Mutations in a minibinder against an ABM domain-containing protein

The binder covers a stretch of β-sheet, with adjoining loops and a helical edge, on an ABM domain-containing protein from Alphaproteobacteria. This surface mixes nonpolar side chains with charged groups and exposed backbone. All structures and binding changes described here are computed, not measured in the laboratory.

Target sequence: MFIRRTTYRLTPGTDQAAFERDMRDSIRPHEIEGLISTAHVPNDDGSWTVVALWETKVEAMAAAPRLRAEWDRRAGQLTAPPVVETAGVSFWEGA

Starting binder: MKKKLSSFKSLEELKEWLEEYKEKMENGKKYKNLTESERRALVDSIEETIRWVEEEIEEEKAQQ

Here is the predicted structure of the unmutated complex.
């Protein structure tokens, strides 16, 4: 498994729930190869991080241009360009 | 819904694939580079998607 984290901050007056719904309607698991799930998580400083979970790194990388286009389309709703991070997710048994 | 399923032969196959990942994420196992908050949020989102897929399956049956 592989993750993409995109950290963003909405402009004042942009509704968080509406923003999430619009992104989810545009980025659906069955419409993008290997996309398992996405979730928007609030950060302590008032920014948000959307975590995208992928079956493989290859699929996540192949989708990157499409995801960039979705963020570029919404740039007017953001206070600054979003910050993107990626990481491998490995199953880790025992703690 | 409106696009072809490139990896799946049917909505039932997509549902099974989502349920497999939901189970992996729910079994109390820890993942490198994934926080507990992120894990829970991803599971909640998978559950919502499964419900949507179940509704589509029933809608397809009703149109036959």
């Amino acid at each position: 498994m592989f993750i993409r984290r995109t950290t963003y901050r909405l402009t004042p007056g942009t509704d968080q729930a509406a923003f999430e719904r619009d992104m989810r309607d545009s980025i659906r698991p069955h419409e993008i190869e290997g996309l398992i799930s996405t979730a928007h998580v609030p950060n302590d400083d008032g920014s948000w991080t959307v975590v995208a979970l992928w079956e493989t790194k290859v699929e996540a990388m192949a989708a990157a241009p499409r995801l960039r286009a979705e963020w570029d389309r919404r740039a007017g709703q953001l206070t600054a360009p979003p910050v993107v991070e990626t990481a491998g997710v490995s199953f880790w048994e025992g703690a | 819904m409106k696009k072809k399923l490139s990896s799946f032969k049917s909505l039932e196959e997509l549902k099974e694939w989502l349920e497999e990942y939901k189970e992996k994420m729910e079994n109390g196992k820890k993942y490198k580079n994934l926080t507990e908050s992120e894990r829970r949020a991803l599971v909640d989102s998978i559950e919502e998607t499964i419900r949507w897929v179940e509704e589509e399956i029933e809608e397809e049956k009703a149109q036959q």

The 64-residue starting binder is the first lead. Its first helix sets W17 and Y21 against target I36 and E55, the following loop pairs with the backbone of target S90 and W92, and its second helix crosses the sheet around target S37. Residues belong to the binder unless labeled as the target's.

Trial 1. M25→W/K29→F/T49→F is predicted to weaken binding greatly. In the lead, M25 rests against target M1 and L53, and K29 against target F91. The aromatic replacements may be too bulky, but the variant cannot be placed reliably, so the cause is uncertain.

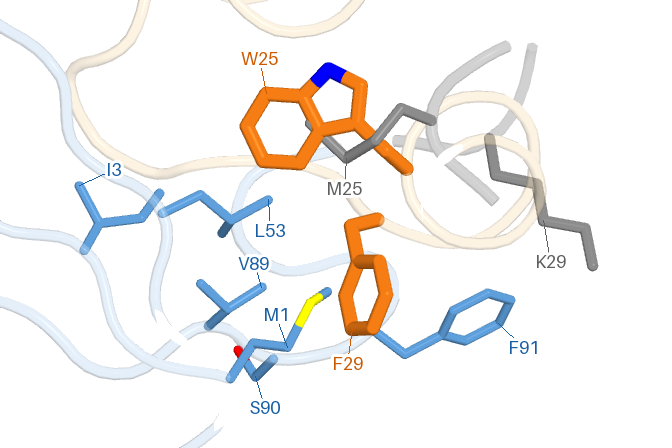
M25→W/K29→F near target M1, L53 and F91, with old side chains gray, new ones orange and target residues blue. In every panel, a dashed line is a polar contact in that particular model; only those that persist from model to model count as bonds in the text.

Trial 2. K3→W/L5→E/E38→K/L42→V is much less likely to bind, by the model, and yields no dependable complex. E38→K turns a salt-bridge partner of target R5 into a like charge, while L42→V shortens a side chain seated against target A39, V51 and L53. Either could contribute.

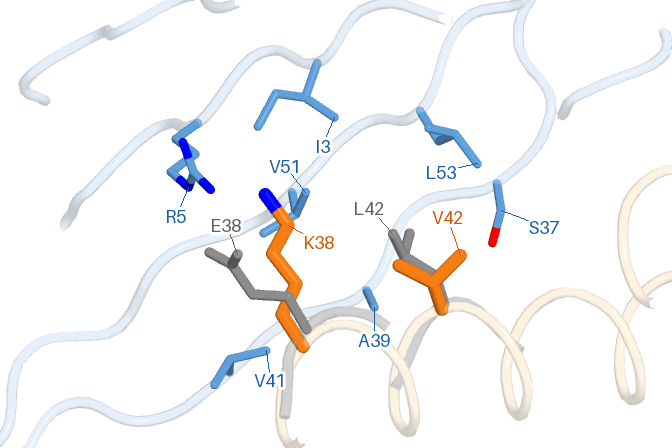
L42→V/E38→K overlaid on the earlier pose, near target R5, V51 and L53.

Trial 3. S6→P/S37→K/S45→G is computed to be favorable and becomes the current lead. K37 lies along target V41 and P42, hydrogen-bonding to the latter's backbone, and P6 grazes target E33. G45 gives up serine's hydrogen bonds to target S37 and T38, but I46 gains a backbone hydrogen bond with target S37, and W17 reaches target G34 and L35. Glycine may let the helix settle closer, although its effect is not isolated.

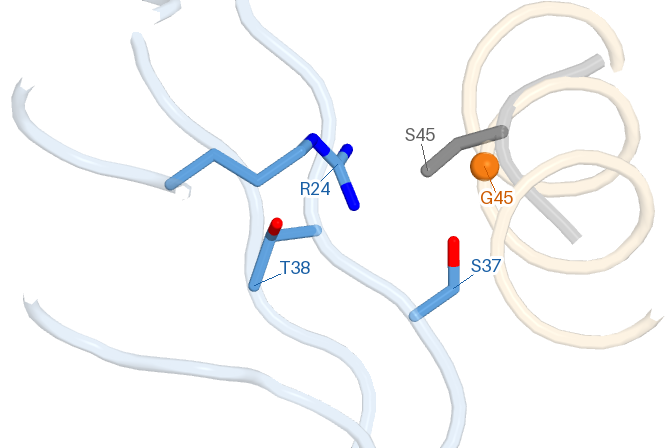
S45→G beside target R24, S37 and T38.

Trial 4. G28→N/Y31→I/T49→M/W52→Y is predicted to strengthen binding, and all four mutations are carried forward. Where T49 meets only target H30, the longer M49 also reaches target P29, I36 and S37, plausibly filling a hollow. Y52 adds a hydrogen bond to target R24. In the loop, N28 joins I31 against target F91, although I31 lacks tyrosine's contacts with target M1 and V89.

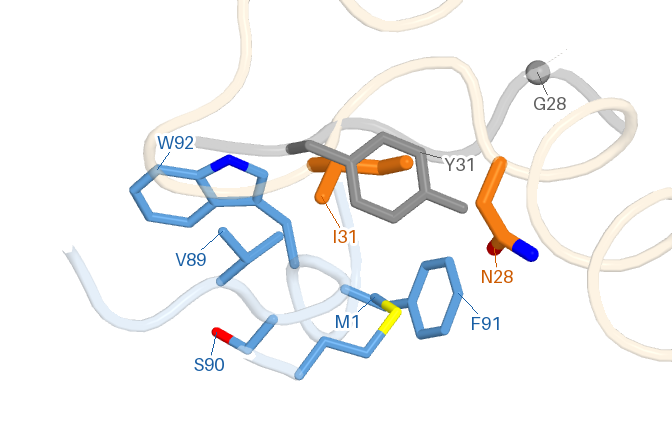
Y31→I/G28→N beside target M1, V89 and F91.

Trial 5. K4→S/Y21→F/K24→E/I46→L is computed to be strongly unfavorable. F21 lacks the hydroxyl that bonds to target E55, and E24 reverses a charge beside target F91. L46 reshapes a side chain lying against target I36 and S37. Without a trustworthy structure, their effects cannot be traced.

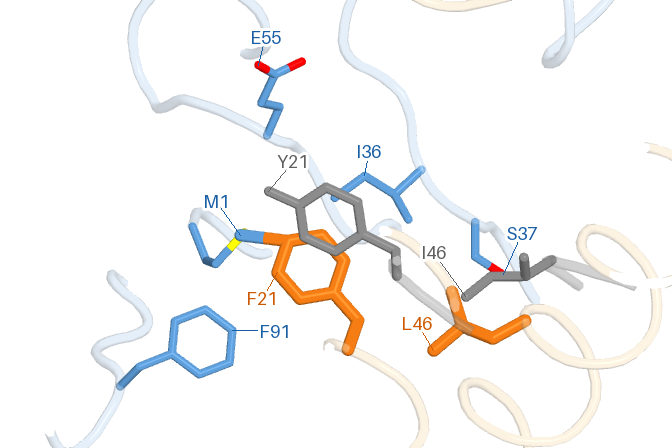
Y21→F/I46→L near target I36, S37 and E55.

Trial 6. K24→F/N28→L/G45→L makes binding far less likely, by the model. No clear binding arrangement emerges. K24 and N28 both contact target F91 in the lead, while G45 sits close to target S37 and T38, where a branched leucine may not fit.

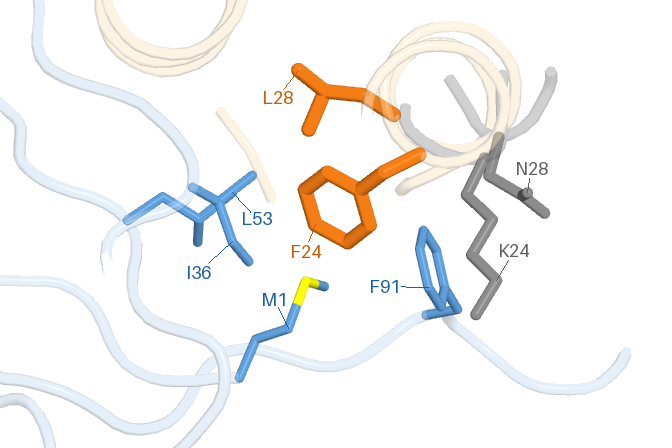
K24→F/N28→L overlaid on the earlier pose, near target M1, L53 and F91.

Trial 7. W17→S/N33→Y/I46→Y is predicted to weaken binding sharply. Serine removes the large ring that covers target G34, L35 and I36 and bonds to target E55. The tyrosines add bulk near target G88 and S37. Lost packing and crowding are both plausible, though the variant's placement is unresolved.

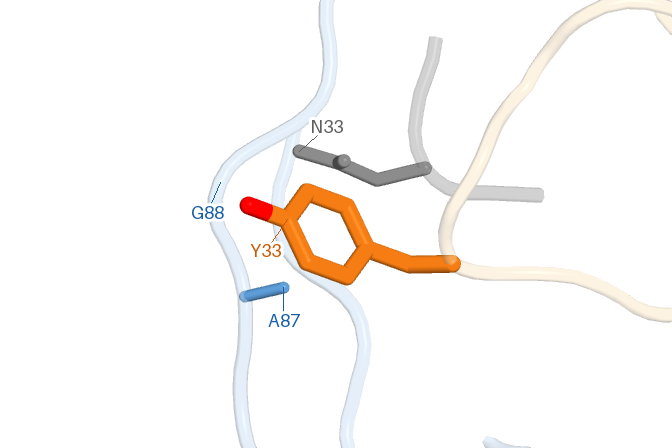
N33→Y beside target A87 and G88.

Trial 8. L5→K/P6→K/Y21→L/M49→Q is computed to be unfavorable. L21 keeps nonpolar contact with target M1 and I36, but neither it nor W17 now hydrogen-bonds to target E55. The polar Q49 retains only target H30 from methionine's patch. New contacts, including K5 against target E55, apparently do not compensate.

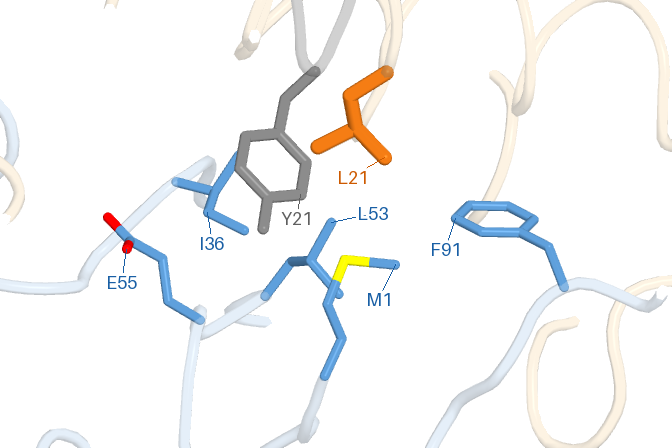
Y21→L among target M1, I36, E55 and F91.

Trial 9. K4→N/P6→E/E48→L/M49→L is much less likely to bind, by the model. L48 still touches target R24 but cannot form glutamate's salt bridge, and L49 no longer reaches target I36 and S37. W17 also loses its bond to target E55. Nonpolar character alone seems a poor substitute for charge and reach.

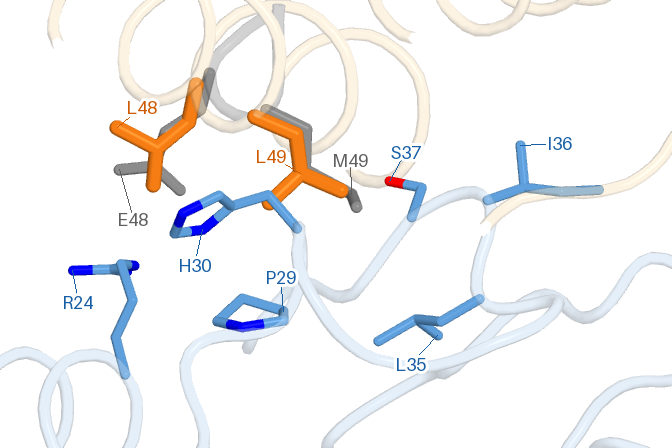
M49→L/E48→L near target R24, P29, H30 and I36.

Trial 10. Y21→F/K24→I/L42→S is predicted to weaken binding greatly. F21 loses the hydrogen bond to target E55, and the small, polar S42 only skims the sheet where leucine meets target V51 and L53. The binder shifts and W17 leaves target G34 and L35, suggesting that the replaced side chains help to seat it.

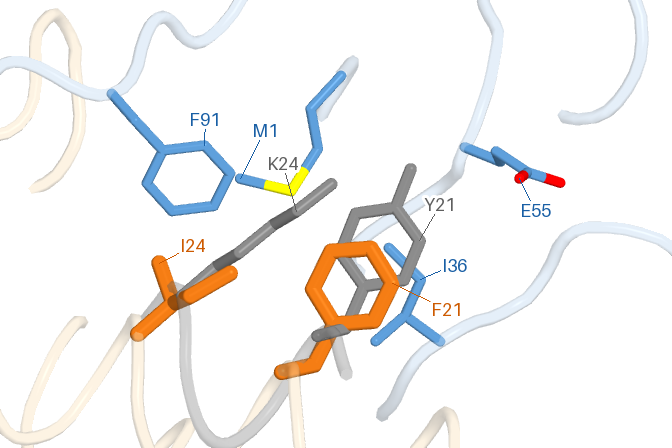
Y21→F/K24→I near target I36, E55 and F91.

Trial 11. L5→A/W17→G/Y21→H/E38→D is computed to be highly unfavorable. H21 preserves the hydrogen bond to target E55, and D38 the salt bridge with target R5. However, G17 loses all of tryptophan's contacts, and the loop loses backbone bonds to target W92 and R5. The surviving polar pairs appear insufficient without the surrounding packing.

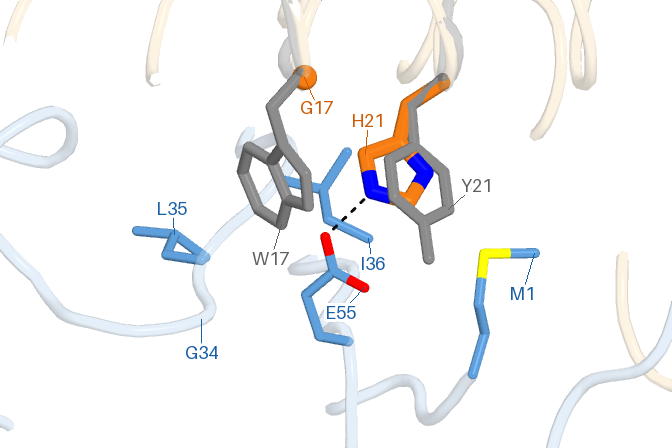
Y21→H/W17→G beside target G34, L35, I36 and E55.

Trial 12. P6→K/N33→Q/L42→I leaves the design far less likely to bind, by the model. K6 gains a salt bridge with target E55, Q33 adds a bond to the backbone of target S90, and I42 keeps leucine's partners. These contacts do not explain the result, although the withdrawal of W17 from target G34 and L35, and of L18 from target I36, may matter.

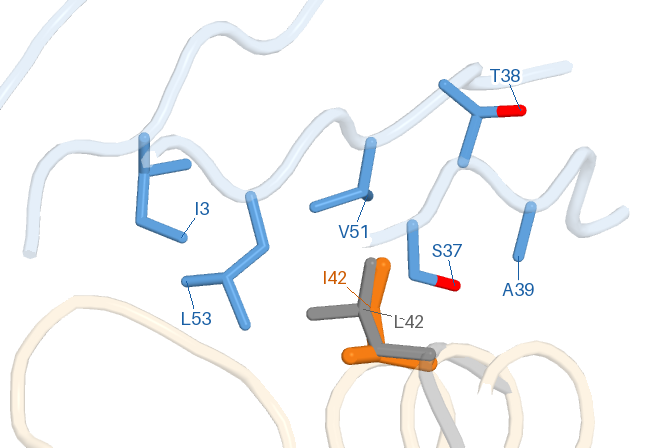
L42→I against target S37, T38, V51 and L53.

Trial 13. K4→F/L5→Y/I31→N/M49→T is predicted to weaken binding severely. N31 trades nonpolar contact with target F91 for a bond to the backbone of target S90, and T49 reaches only target H30. The binder moves, and K30 unpairs from target W92. Reduced nonpolar coverage is a plausible cause.

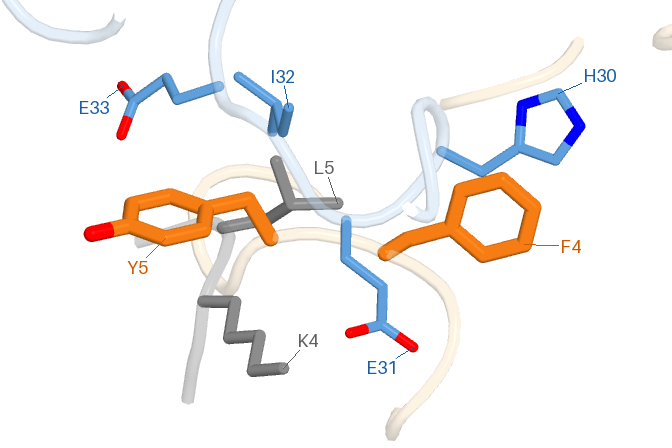
L5→Y/K4→F beside target H30, E31, I32 and E33.

Trial 14. Y21→L/N28→M/N33→G/E56→D is computed to be strongly unfavorable. In a shifted complex, L21 and D56 make no lasting contact, whereas Y21 bonds to target E55 and E56 to target R28 and H30. G33 drops the bond to target G88, and W17 leaves target G34, L35 and I36. The losses are too widespread to assign to one mutation.

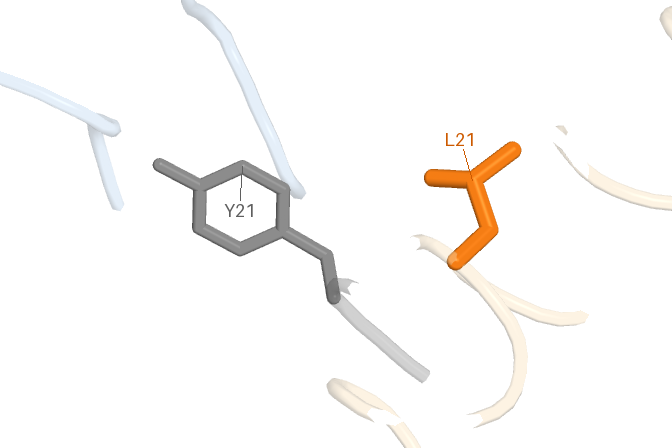
Y21→L with the old binder overlaid on the new pose and no target residue near enough to draw.

Trial 15. L5→I/K32→R/E38→M/E48→I is much less likely to bind, by the model. The first two mutations are conservative, but the others remove the salt bridges to target R5 and R24. Losing that charge pairing is a reasonable explanation, with no reliable structure to confirm it.

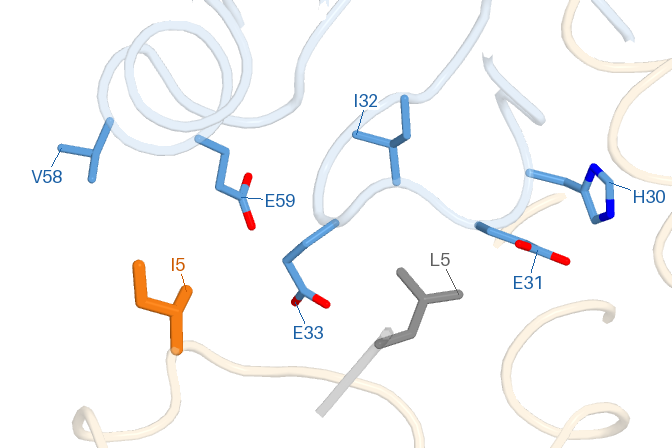
L5→I overlaid on the earlier pose, near target H30, E31, I32 and E33.

Trial 16. S7→G/Y21→L/G45→N/E56→D is predicted to weaken binding greatly. N45 hydrogen-bonds to target S37 and T38, as the original serine does, yet the binder is displaced. G7 and D56 lose steady contact, and positions 17 and 21 both lose their bonds to target E55. The local gain seems outweighed by these losses.

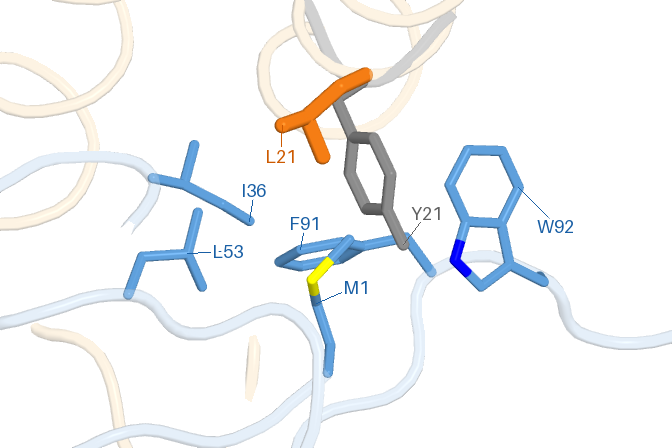
Y21→L with the old binder overlaid on the new pose, near target M1, I36 and F91.

Trial 17. P6→V/K24→P/Y52→W is computed to be highly unfavorable. W52 keeps target H30 but loses tyrosine's hold on target R24, and V6 leaves target E33. P24 still meets target F91, but proline may distort the first helix, which would fit the next loop's lost backbone pairing with target S90 and W92.

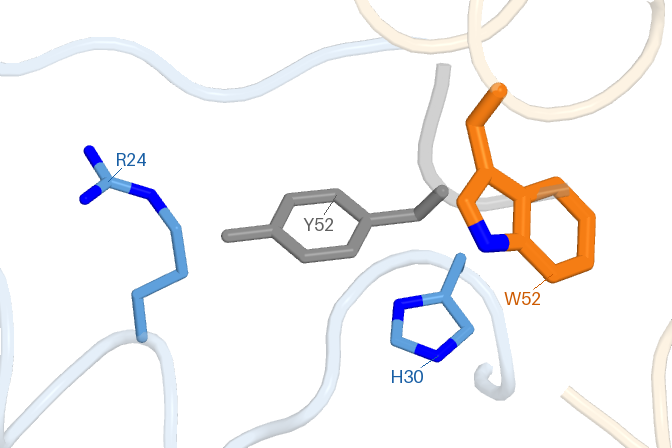
Y52→W beside target R24 and H30.

Trial 18. K4→Q/N28→D/E48→K/M49→L makes binding far less likely, by the model. K48 would put a positive charge beside target R24, and leucine may again lack methionine's reach toward target I36. Both readings are tentative because the variant has no well-defined position on the target.

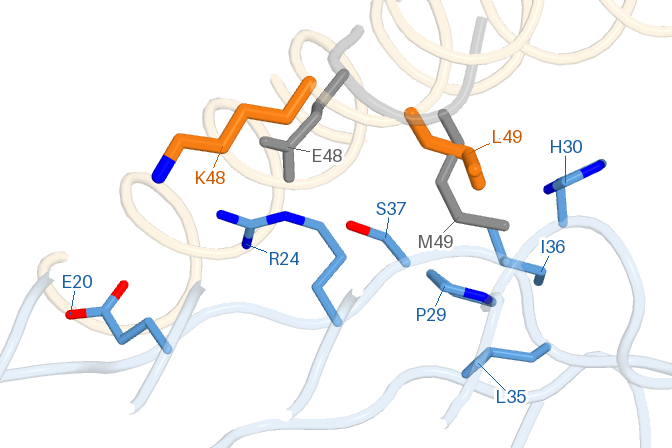
M49→L/E48→K near target R24, P29, H30 and I36.

Trial 19. K2→I/E16→A/I46→L/E56→D is predicted to strengthen binding and becomes the current lead. I2 and A16 make no steady contact, and L46 preserves isoleucine's interactions with target I36 and S37. D56 loses the salt bridge to target R28 but keeps the bond to target H30, which V53 now touches too. The contacts do not clearly explain the gain, though alanine and leucine may stabilize the helices. I46→L and E56→D are tolerated here, so their earlier setbacks probably depend on the accompanying mutations.

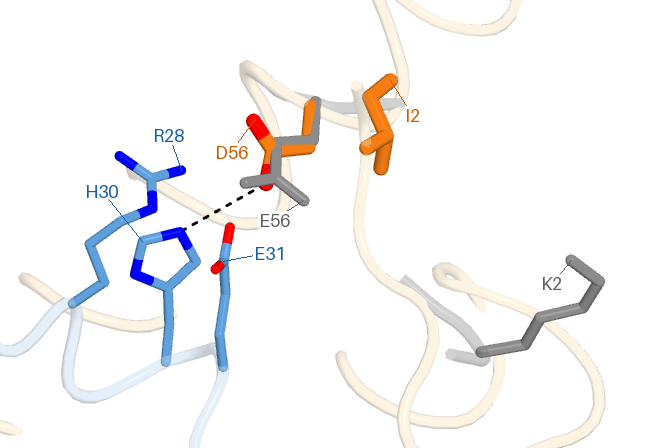
E56→D/K2→I with target R28, H30 and E31.

The best design combines the mutations of trials 3, 4 and 19 and is, by the model, far more likely to bind than the starting binder.

Final binder: MIKKLPSFKSLEELKAWLEEYKEKMENNKKIKNLTEKERRALVDGLEEMIRYVEEDIEEEKAQQ

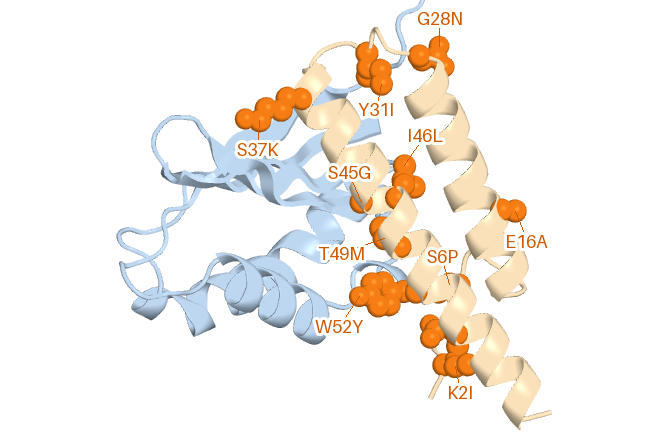
The final complex, with the target pale blue, the binder pale orange and side chains that differ from the start as orange spheres.

On this target, the predictions favor aromatic hydrogen-bond donors on the first helix, with W17 and Y21 covering target I36 and bonding to target E55. They favor a loop whose backbone pairs with target S90 and W92 through K32 and K30, while N28 and I31 meet target F91 and N33 bonds to target R5 and G88.

Along the second helix, the preferred center is nonpolar: L42 over target V51 and L53, leucine or isoleucine at 46, and a long, flexible M49 between target P29 and I36, with glycine at 45. Polar partners flank it, with K37 at the backbone of target P42, E38 at target R5, E48 and Y52 at target R24, and an acidic residue 56 at target H30.

The predictions disfavor variants that shrink W17 or L42, replace Y21 or M49, remove the negative charge at 38 or 48, enlarge G45 or put proline in the first helix. Because every trial changes several residues, these preferences are inferred from combinations. Added contacts are computed to offer little when the established ones are disturbed.